# Minibinder variants against phosphoribosylglycinamide formyltransferase

The target was phosphoribosylglycinamide formyltransferase from Staphylococcus epidermidis.

Target sequence: MTNIAIFASGSGSNFENIVKHIQTGQLSGINVTALYTDNEGVPCIDRAKNLNIPIHINKPKDFSSKSLYEQHLLKLLSSEEVQWIVLAGYMRLVGQDLLQAYEGRILNIHPSLLPKFKGLDAIGQALESGDTVTGSTVHYVDSGMDTGEIIEQQQCDIKPDDTKEQLEDRVKHLEYELYPRVIAKIIK

Starting binder sequence: MKYLDKLAEMVSGDPELKKRLEKIEKSDAFKKMDKDLLDKGVKVIIEQFKAGKPDPDSPELWAVRGQAEEEEVFEELFELAKDYFKKNQ

Folding the sequences together gives this model.
Amino acid sequence: MTNIAIFASGSGSNFENIVKHIQTGQLSGINVTALYTDNEGVPCIDRAKNLNIPIHINKPKDFSSKSLYEQHLLKLLSSEEVQWIVLAGYMRLVGQDLLQAYEGRILNIHPSLLPKFKGLDAIGQALESGDTVTGSTVHYVDSGMDTGEIIEQQQCDIKPDDTKEQLEDRVKHLEYELYPRVIAKIIK
Amino acid sequence: MKYLDKLAEMVSGDPELKKRLEKIEKSDAFKKMDKDLLDKGVKVIIEQFKAGKPDPDSPELWAVRGQAEEEEVFEELFELAKDYFKKNQ
Repeated sequence: MTNIAIFASGSGSNFENIVKHIQTGQLSGINVTALYTDNEGVPCIDRAKNLNIPIHINKPKDFSSKSLYEQHLLKLLSSEEVQWIVLAGYMRLVGQDLLQAYEGRILNIHPSLLPKFKGLDAIGQALESGDTVTGSTVHYVDSGMDTGEIIEQQQCDIKPDDTKEQLEDRVKHLEYELYPRVIAKIIK
Repeated sequence: MKYLDKLAEMVSGDPELKKRLEKIEKSDAFKKMDKDLLDKGVKVIIEQFKAGKPDPDSPELWAVRGQAEEEEVFEELFELAKDYFKKNQ
């Protein structure tokens, strides 16, 4: 049984999907100790309550430095014997304290075929690019933004008439298959 | 926005950097950010690079980034400034 923490800042749709894969037995050997969120009143909190997952709300503005913020997170993570951090729509950049403590054990998902469309609004970038395919990437987290070692990618079509919302939804649905598959492969 | 306009002026002569700033400004994350908070963060970024001591994790920048819902806007602006000062020493 491997303990993981899932970090999310907003919707929590990938967090919910991962937990459901665990609870239905589609993803075995994984225990989610808690949802970690940096915001109050966001949908991921409601999803965690509905799924009976413990919740840690820790707002960065309550801490005078990034190091103090991450040291607080590390105390919680250590107390729960968390072995892996799974980022699922987490909008904070991971700092040195977390990186050092969890070197090689932090996963992220980004809604593009990295290295294409790094950073903000990857869906919008893909729509404006003229490309006919996009996708999602699961990668290890290092000190850069979207620069860690790629583990697995999965692509989908960009259709000529796609709205941003339609493409975003298509990418999100492929992420629902991709992320649990990578977690099963990497976190044994 | 005094410092954001200053950054825009600084990169205006470089088509690549100008296009990157425009892309940042069109993002939903940028548009919904508190404008005073945004300008304060850009001020800190510019001042750090002018002083030759850029530090994305400094207490001054954390005072701004810790209040933002999405830090990525500031990281993109920081990298933009880094590339500008690298080219223009």

All structures and binding outcomes described here were computed, not measured.

## Round 1: A68Y+E72S

The starting binder, which served as the first template, had no reliable pose on the target, so neither its loop residue A68 nor E72 in helix 6 had assignable contacts. The variant was predicted to bind worse and was dropped. It also lacked a dependable pose, leaving the decline unexplained.

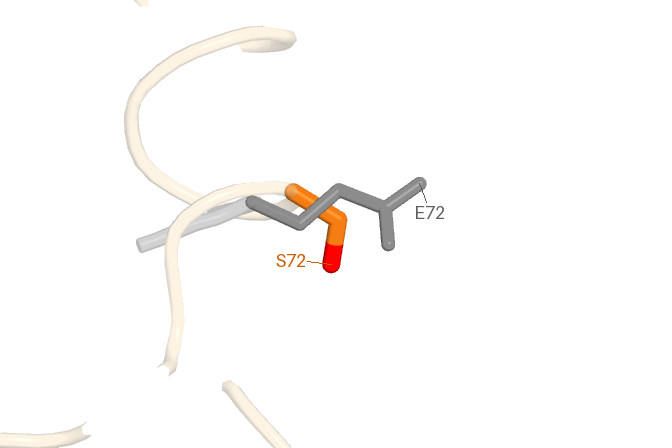
E72S, with the old binder laid onto the new pose, the old side chain gray and the new one orange; target residues, blue in other close-ups, are too distant to appear. Only one of the repeated predictions is pictured each time, with dashes for its possible hydrogen bonds; a bond that most other predictions lack is treated as absent in the text.

## Round 2: E76A

Alanine replaced E76 in binder helix 6, whose partners were likewise unknown. Predicted binding was about the same, and the template stayed. A76 only grazed target L120, probably too little contact to matter.

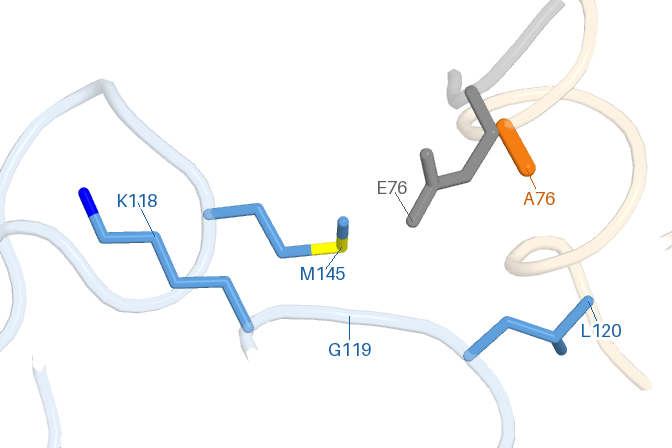
E76A with target K118, G119, L120 and M145.

## Round 3: G66W+E70I

Large hydrophobic residues replaced G66 in binder helix 5 and E70 in the following loop, neither of which had defined contacts. The modelled interaction got weaker, and the pair was discarded. No trustworthy pose emerged to show which replacement was responsible.

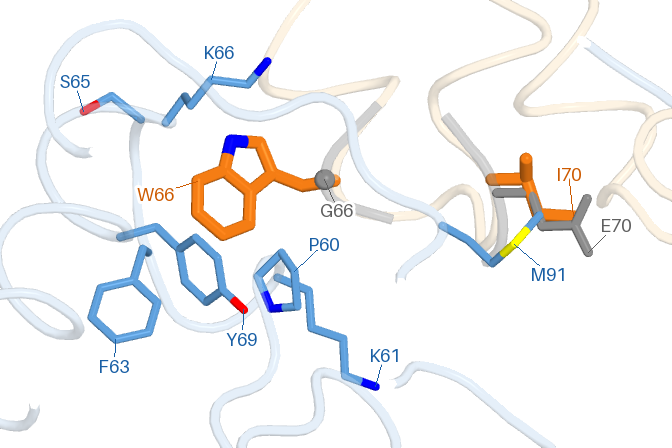
G66W+E70I with target residues including P60, K61, K66 and M91.

## Round 4: G66Y+E71F

Aromatic rings went in at binder G66 and at E71 in helix 6, again with no earlier contacts for comparison. This variant was predicted to bind worse than the template, which was retained. Its placement on the target remained uncertain, so contacts offered no explanation.

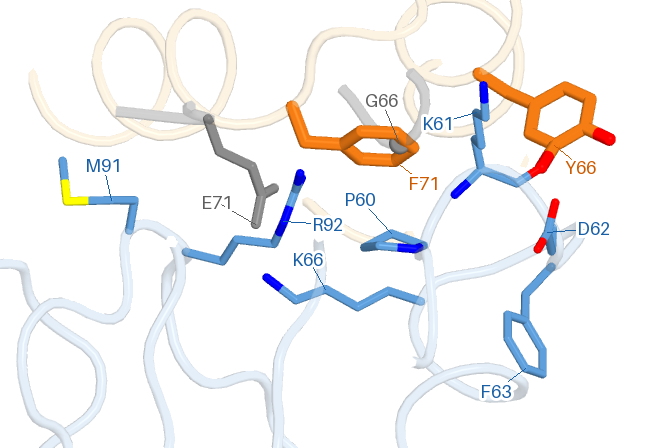
G66Y+E71F with target residues including P60, K61, K66, M91 and R92.

## Round 5: G66A

Binder G66, still without known partners, received a methyl group. The modelled interaction got much stronger, and the variant became the template.

The binder now had a defined pose, with A66 resting against target P60 and K61. Alanine favors a helix more than glycine does, so it may have steadied helix 5 while filling a shallow space on the target. The tryptophan and tyrosine tried earlier may have been too large for that space.

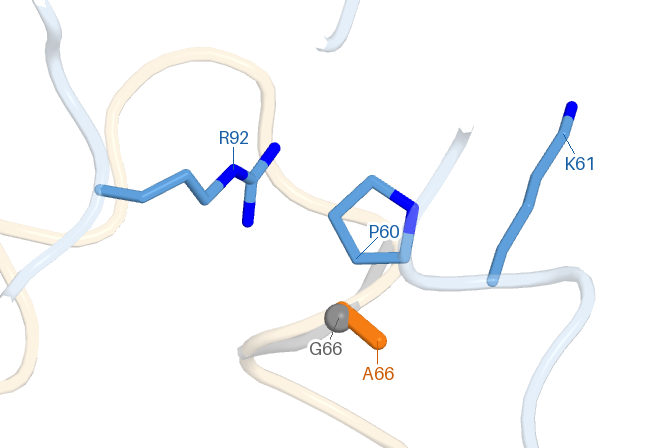
G66A with target P60, K61 and R92.

## Round 6: E70Y+E72V

Binder E70 lay against target M91. Binder E72 contacted target G119, L120 and M145 and hydrogen-bonded to the L120 backbone, but sat near the like charge of target D146. Replacing both left predicted binding essentially unchanged, and neither replacement was kept.

Y70 still met target M91, while V72 touched M91 and M145. The backbones of binder V72 and E71 hydrogen-bonded to that of M91. Binder K26 gained a salt bridge to target E128, but binder D28 approached the like-charged target E168. The gains and losses plausibly cancelled.

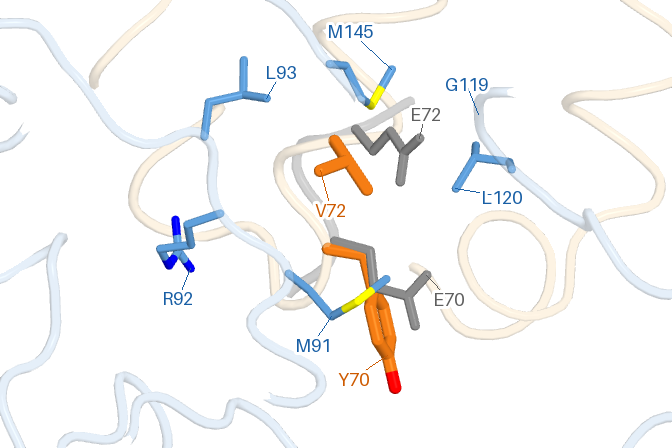
E70Y+E72V with target M91, R92, L93, G119, L120 and M145.

## Round 7: R65I+A66S

In binder helix 5, R65 hydrogen-bonded through its backbone to target R92 and lay near the positive target K66, while A66 touched target P60 and K61. With isoleucine and serine in their places, the modelled interaction held about level, and the template was unchanged.

I65 preserved the backbone bond, and S66 was apparently small enough to sit where alanine had. Binder E71 gained a backbone hydrogen bond with target M91 and a salt bridge with target R92, perhaps offset by binder E76 losing its hydrogen bond to the target L120 backbone.

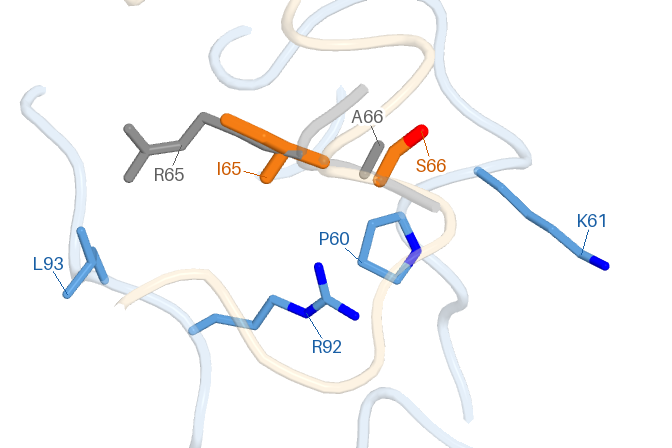
R65I+A66S with target P60, K61, R92 and L93.

## Round 8: W62S

Serine replaced W62 in binder helix 5. The tryptophan had nestled against target P60, S64, S65, K66 and Y69 and hydrogen-bonded to the backbone of target F63. The variant was predicted to bind far worse and was rejected.

The binder no longer had a reliable pose. Tryptophan offers a broad surface and a hydrogen-bond donor in one side chain, and serine was presumably much too small to anchor this patch.

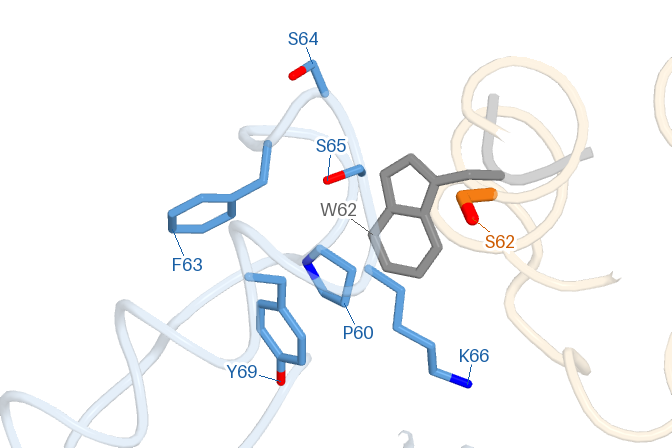
W62S with target P60, F63, S64, S65, K66 and Y69.

## Round 9: A66F+E76Q

Binder A66 sat against target P60 and K61, while binder E76 contacted target L120 and M145 and hydrogen-bonded to the L120 backbone. Upon their replacement, the modelled interface deteriorated sharply, so the template stood.

No dependable pose remained. Crowding at position 66 was a likely cause, since every variant with an aromatic residue there fared poorly, although a contribution from E76Q could not be excluded.

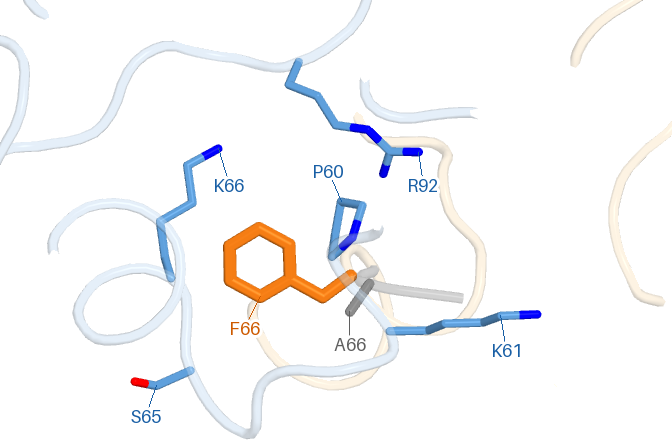
A66F with target P60, K61, S65, K66 and R92.

## Round 10: R65L+A68G

Binder R65 and the nearby loop residue A68 both used their backbones to hydrogen-bond with target R92. Leucine and glycine made little difference to predicted binding and were not carried forward.

Both bonds survived, as main-chain contacts often do. Binder K26 and E71 formed salt bridges with target E128 and R92, respectively, and E71 added a backbone bond to target M91. Possibly balancing this, binder E72 lost its contact with target G119 and its hydrogen bond to L120.

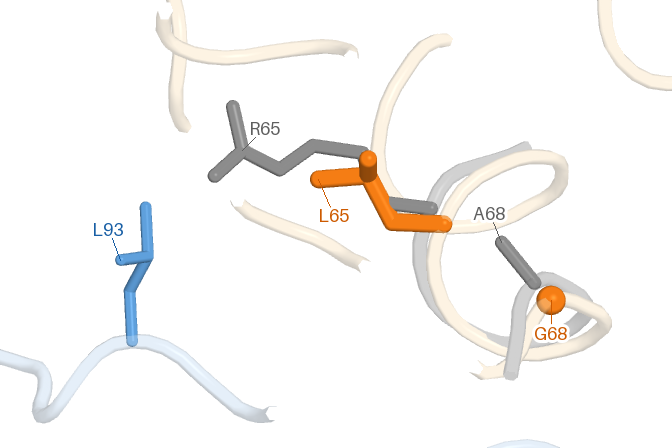
R65L+A68G with target L93.

## Round 11: E70D+E75A

Two binder glutamates were shortened: E70, which touched target M91, and E75 in helix 6, which leaned on target L93 and M145. The modelled interface improved slightly, making this the template.

D70 stayed against M91, and A75 only brushed L93 and M145. Binder E71 gained a backbone hydrogen bond with target M91, while binder E76 lost its bond to target L120. Removing a charge beside hydrophobic residues may have helped, but the replacements were not tested separately.

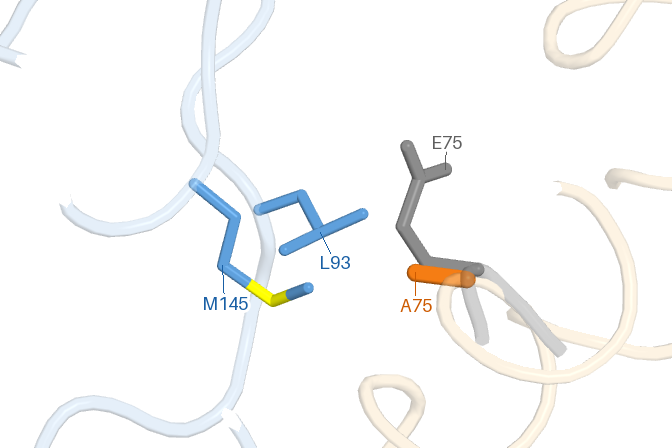
E75A with target L93 and M145.

## Round 12: D70Y

Tyrosine replaced binder D70, the loop residue against target M91. The modelled interaction weakened, and aspartate was retained.

Y70 still contacted M91, but binder E71 lost its backbone bond to M91 and its packing with target L93, and binder E72 left target G119. New contacts from binder D57 to target K66, including a salt bridge, and from binder A75 to L93 evidently did not compensate. The ring may have displaced the loop, an effect that would depend on its neighbors, since Y70 had been tolerated in round 6.

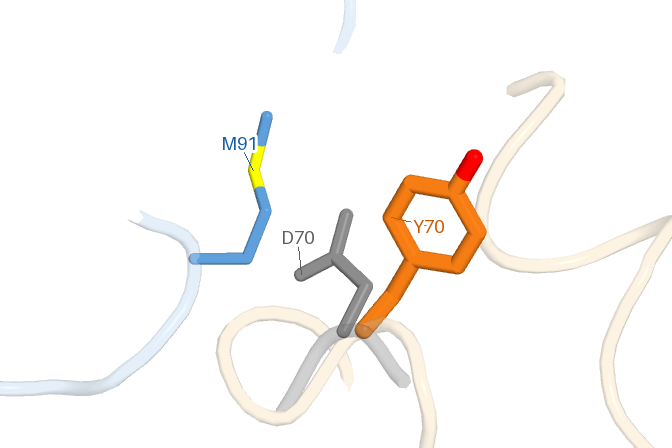
D70Y with target M91.

## Round 13: E69S+E72R

Binder loop residue E69 skimmed target D38, N39, M91 and R92. Binder E72 touched target G119, L120 and M145, bonded to the L120 backbone and lay near the acidic D146. The variant was predicted to bind better and took over as the template.

S69 lightly touched target M91 and R92, R72 lay along target L93, L120 and M145, and binder E76 regained its bond to the L120 backbone. Arginine may have relieved repulsion from D146 while supplying a long aliphatic stem for packing, though E69S could have shared the credit.

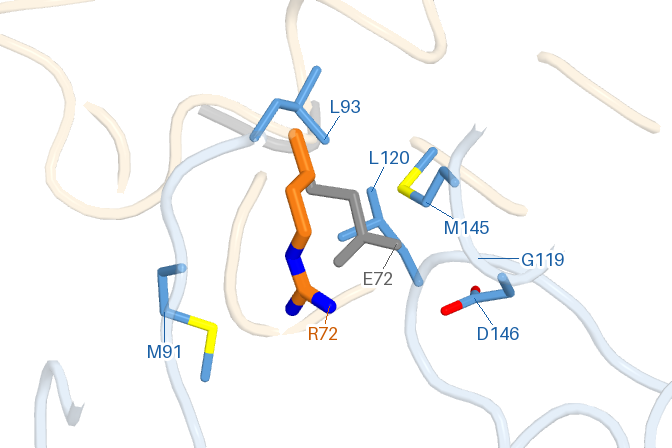
E72R with target M91, L93, G119, L120, M145 and D146.

## Round 14: K23Q

Glutamine replaced K23 in binder helix 2, which had no persistent target contact. Predicted binding hardly moved, and lysine stayed.

Q23 hydrogen-bonded to target D121 and touched target Q125. However, the salt bridge from binder D28 to target K164 and the bond from binder E76 to target L120 disappeared, suggesting an even trade.

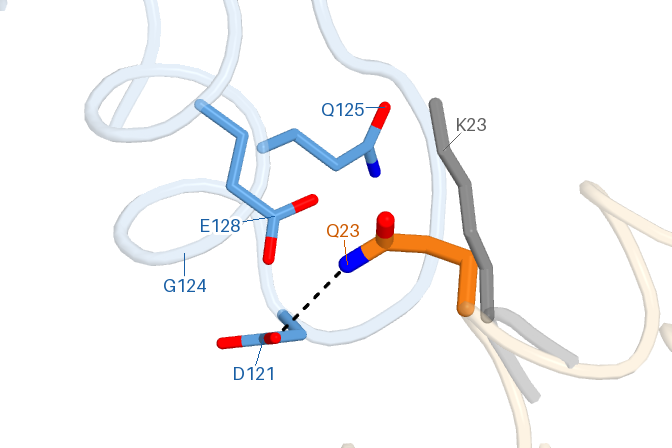
K23Q with target D121, G124, Q125 and E128.

## Round 15: R65D+R72L

Two binder arginines were replaced: R65, near target K66 and backbone-bonded to R92, and R72, which spanned target L93, L120 and M145. The modelled interface deteriorated, and both arginines were kept.

D65 maintained the backbone bond, while L72 reached L93 and L120 but not M145. Binder D28 lost its salt bridge to target K164, and binder A75 took over from E71 in packing against L93. New salt bridges joined binder K23 and E71 to target E128 and R92, respectively. Leucine's shorter reach or aspartate's poor fit to a helix may have outweighed those gains.

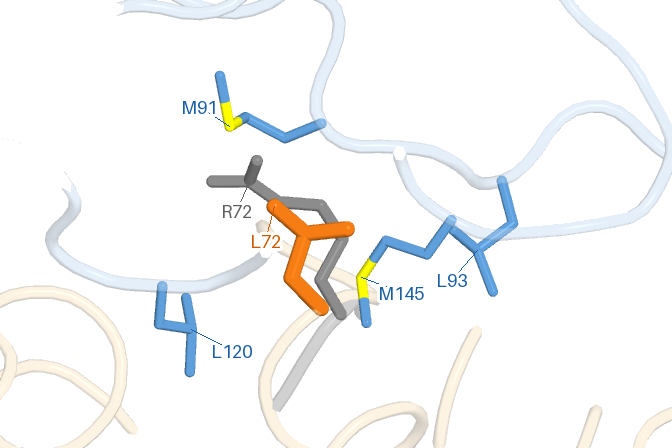
R72L with target M91, L93, L120 and M145.

## Round 16: D70N

Binder D70, beside target M91, was exchanged for its neutral amide counterpart. The modelled interaction was about as strong as before, so the template remained.

N70 kept the M91 contact, suggesting that a charge was not essential here. Binder R72 traded packing with target L93 and L120 for a salt bridge to target D146, and L93 met binder A75 instead of E71.

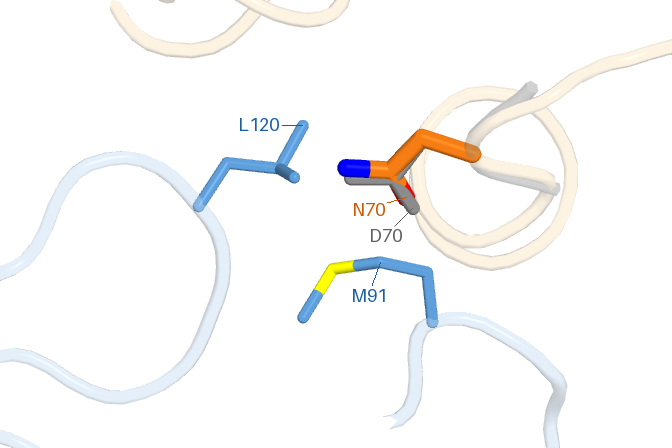
D70N with target M91 and L120.

## Round 17: P56M+S69D

Both replacements fell in binder loops, where P56 had no lasting target contact and S69 grazed target M91 and R92. The modelled interaction got stronger, and the pair entered the template.

M56 brushed target L93, and D69 made light contact with target D38, N39, M91 and R92. Binder A75 packed against L93 in place of R72. Such faint changes did not clearly explain the gain, which could not be assigned to either replacement.

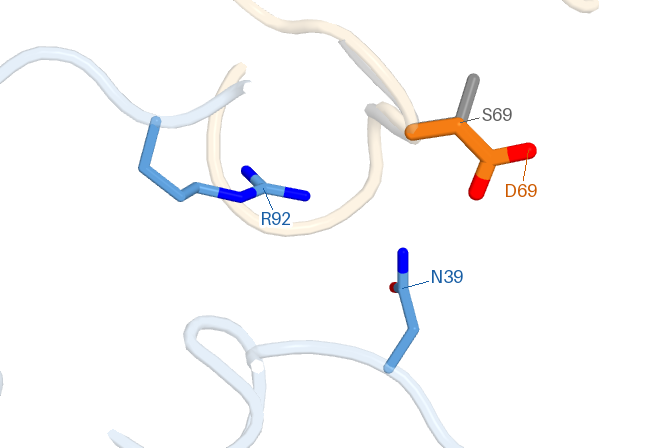
S69D with target N39 and R92.

## Round 18: D57N+A68R

In the binder's loops, D57 rested on target K66, and the A68 backbone hydrogen-bonded to target R92. The variant was predicted to bind much worse and was set aside.

N57 and R68 preserved those contacts, but binder D70 lost target M91. Binder D69 packed and hydrogen-bonded with target N39 while nearing the like charge of target D38. A bulky positive side chain beside R92 may have shifted the loop, or neutralizing D57 may have weakened attraction to K66.

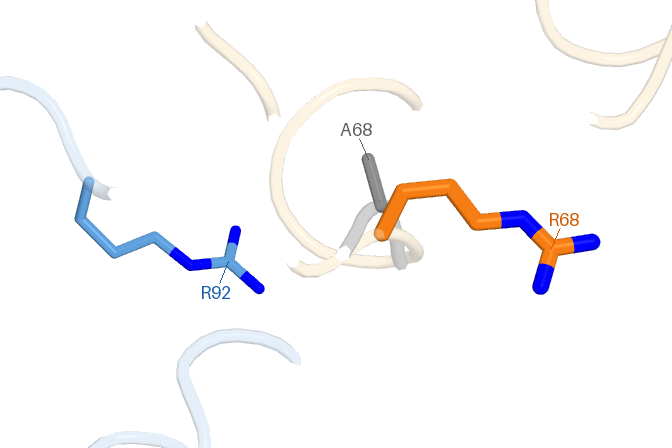
A68R with target R92.

## P56M+G66A+E69D+E70D+E72R+E75A

The best design overall was the template from round 17. It had a confidently modelled interface and was predicted to bind far better than the start.

Final binder sequence: MKYLDKLAEMVSGDPELKKRLEKIEKSDAFKKMDKDLLDKGVKVIIEQFKAGKPDMDSPELWAVRAQADDERVFAELFELAKDYFKKNQ

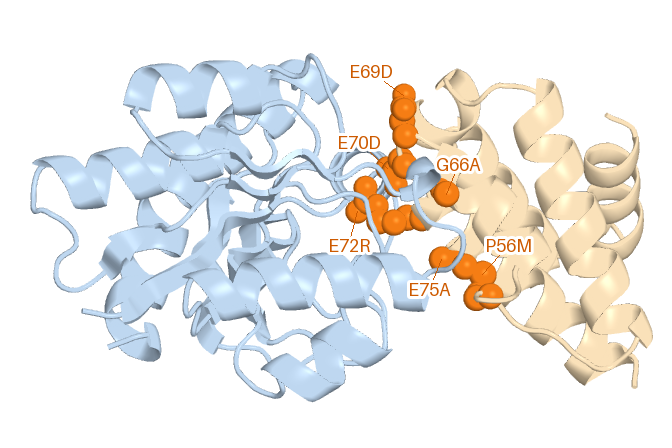
The whole final complex, with the target pale blue, the binder pale orange and the side chains that differ from the start shown as orange spheres.

## What the predictions favored

The clearest preferences lay in binder helix 5. The predictions favored tryptophan at 62, covering the target patch around P60, K66 and Y69, and a small residue at 66 against target P60 and K61. Alanine there far outperformed glycine, and serine was tolerated alongside R65I.

Binder positions 65 and 68 held target R92 through their backbones and accepted some side-chain variation. Position 70, on target M91, suited a compact aspartate or asparagine. In the final model, binder E71 formed a salt bridge with target K66, packed against R92 and L93, and hydrogen-bonded to the L93 backbone.

On the target's hydrophobic L93, L120 and M145, the favored combination was a long arginine at binder 72, a small alanine at 75 and a glutamate at 76 that bonded to the L120 backbone, although no round isolated a benefit from any of them. Binder K23, S27 and D57 added packing with target Q125, L120 and K66, respectively, while binder K26 and D28 formed salt bridges with target E128 and K164.

The predictions disfavored serine at binder 62, glycine at 66 and exchanging D70 for tyrosine. On the less direct evidence of paired replacements, they also disfavored aromatic residues at 66, R65D+R72L and especially D57N+A68R.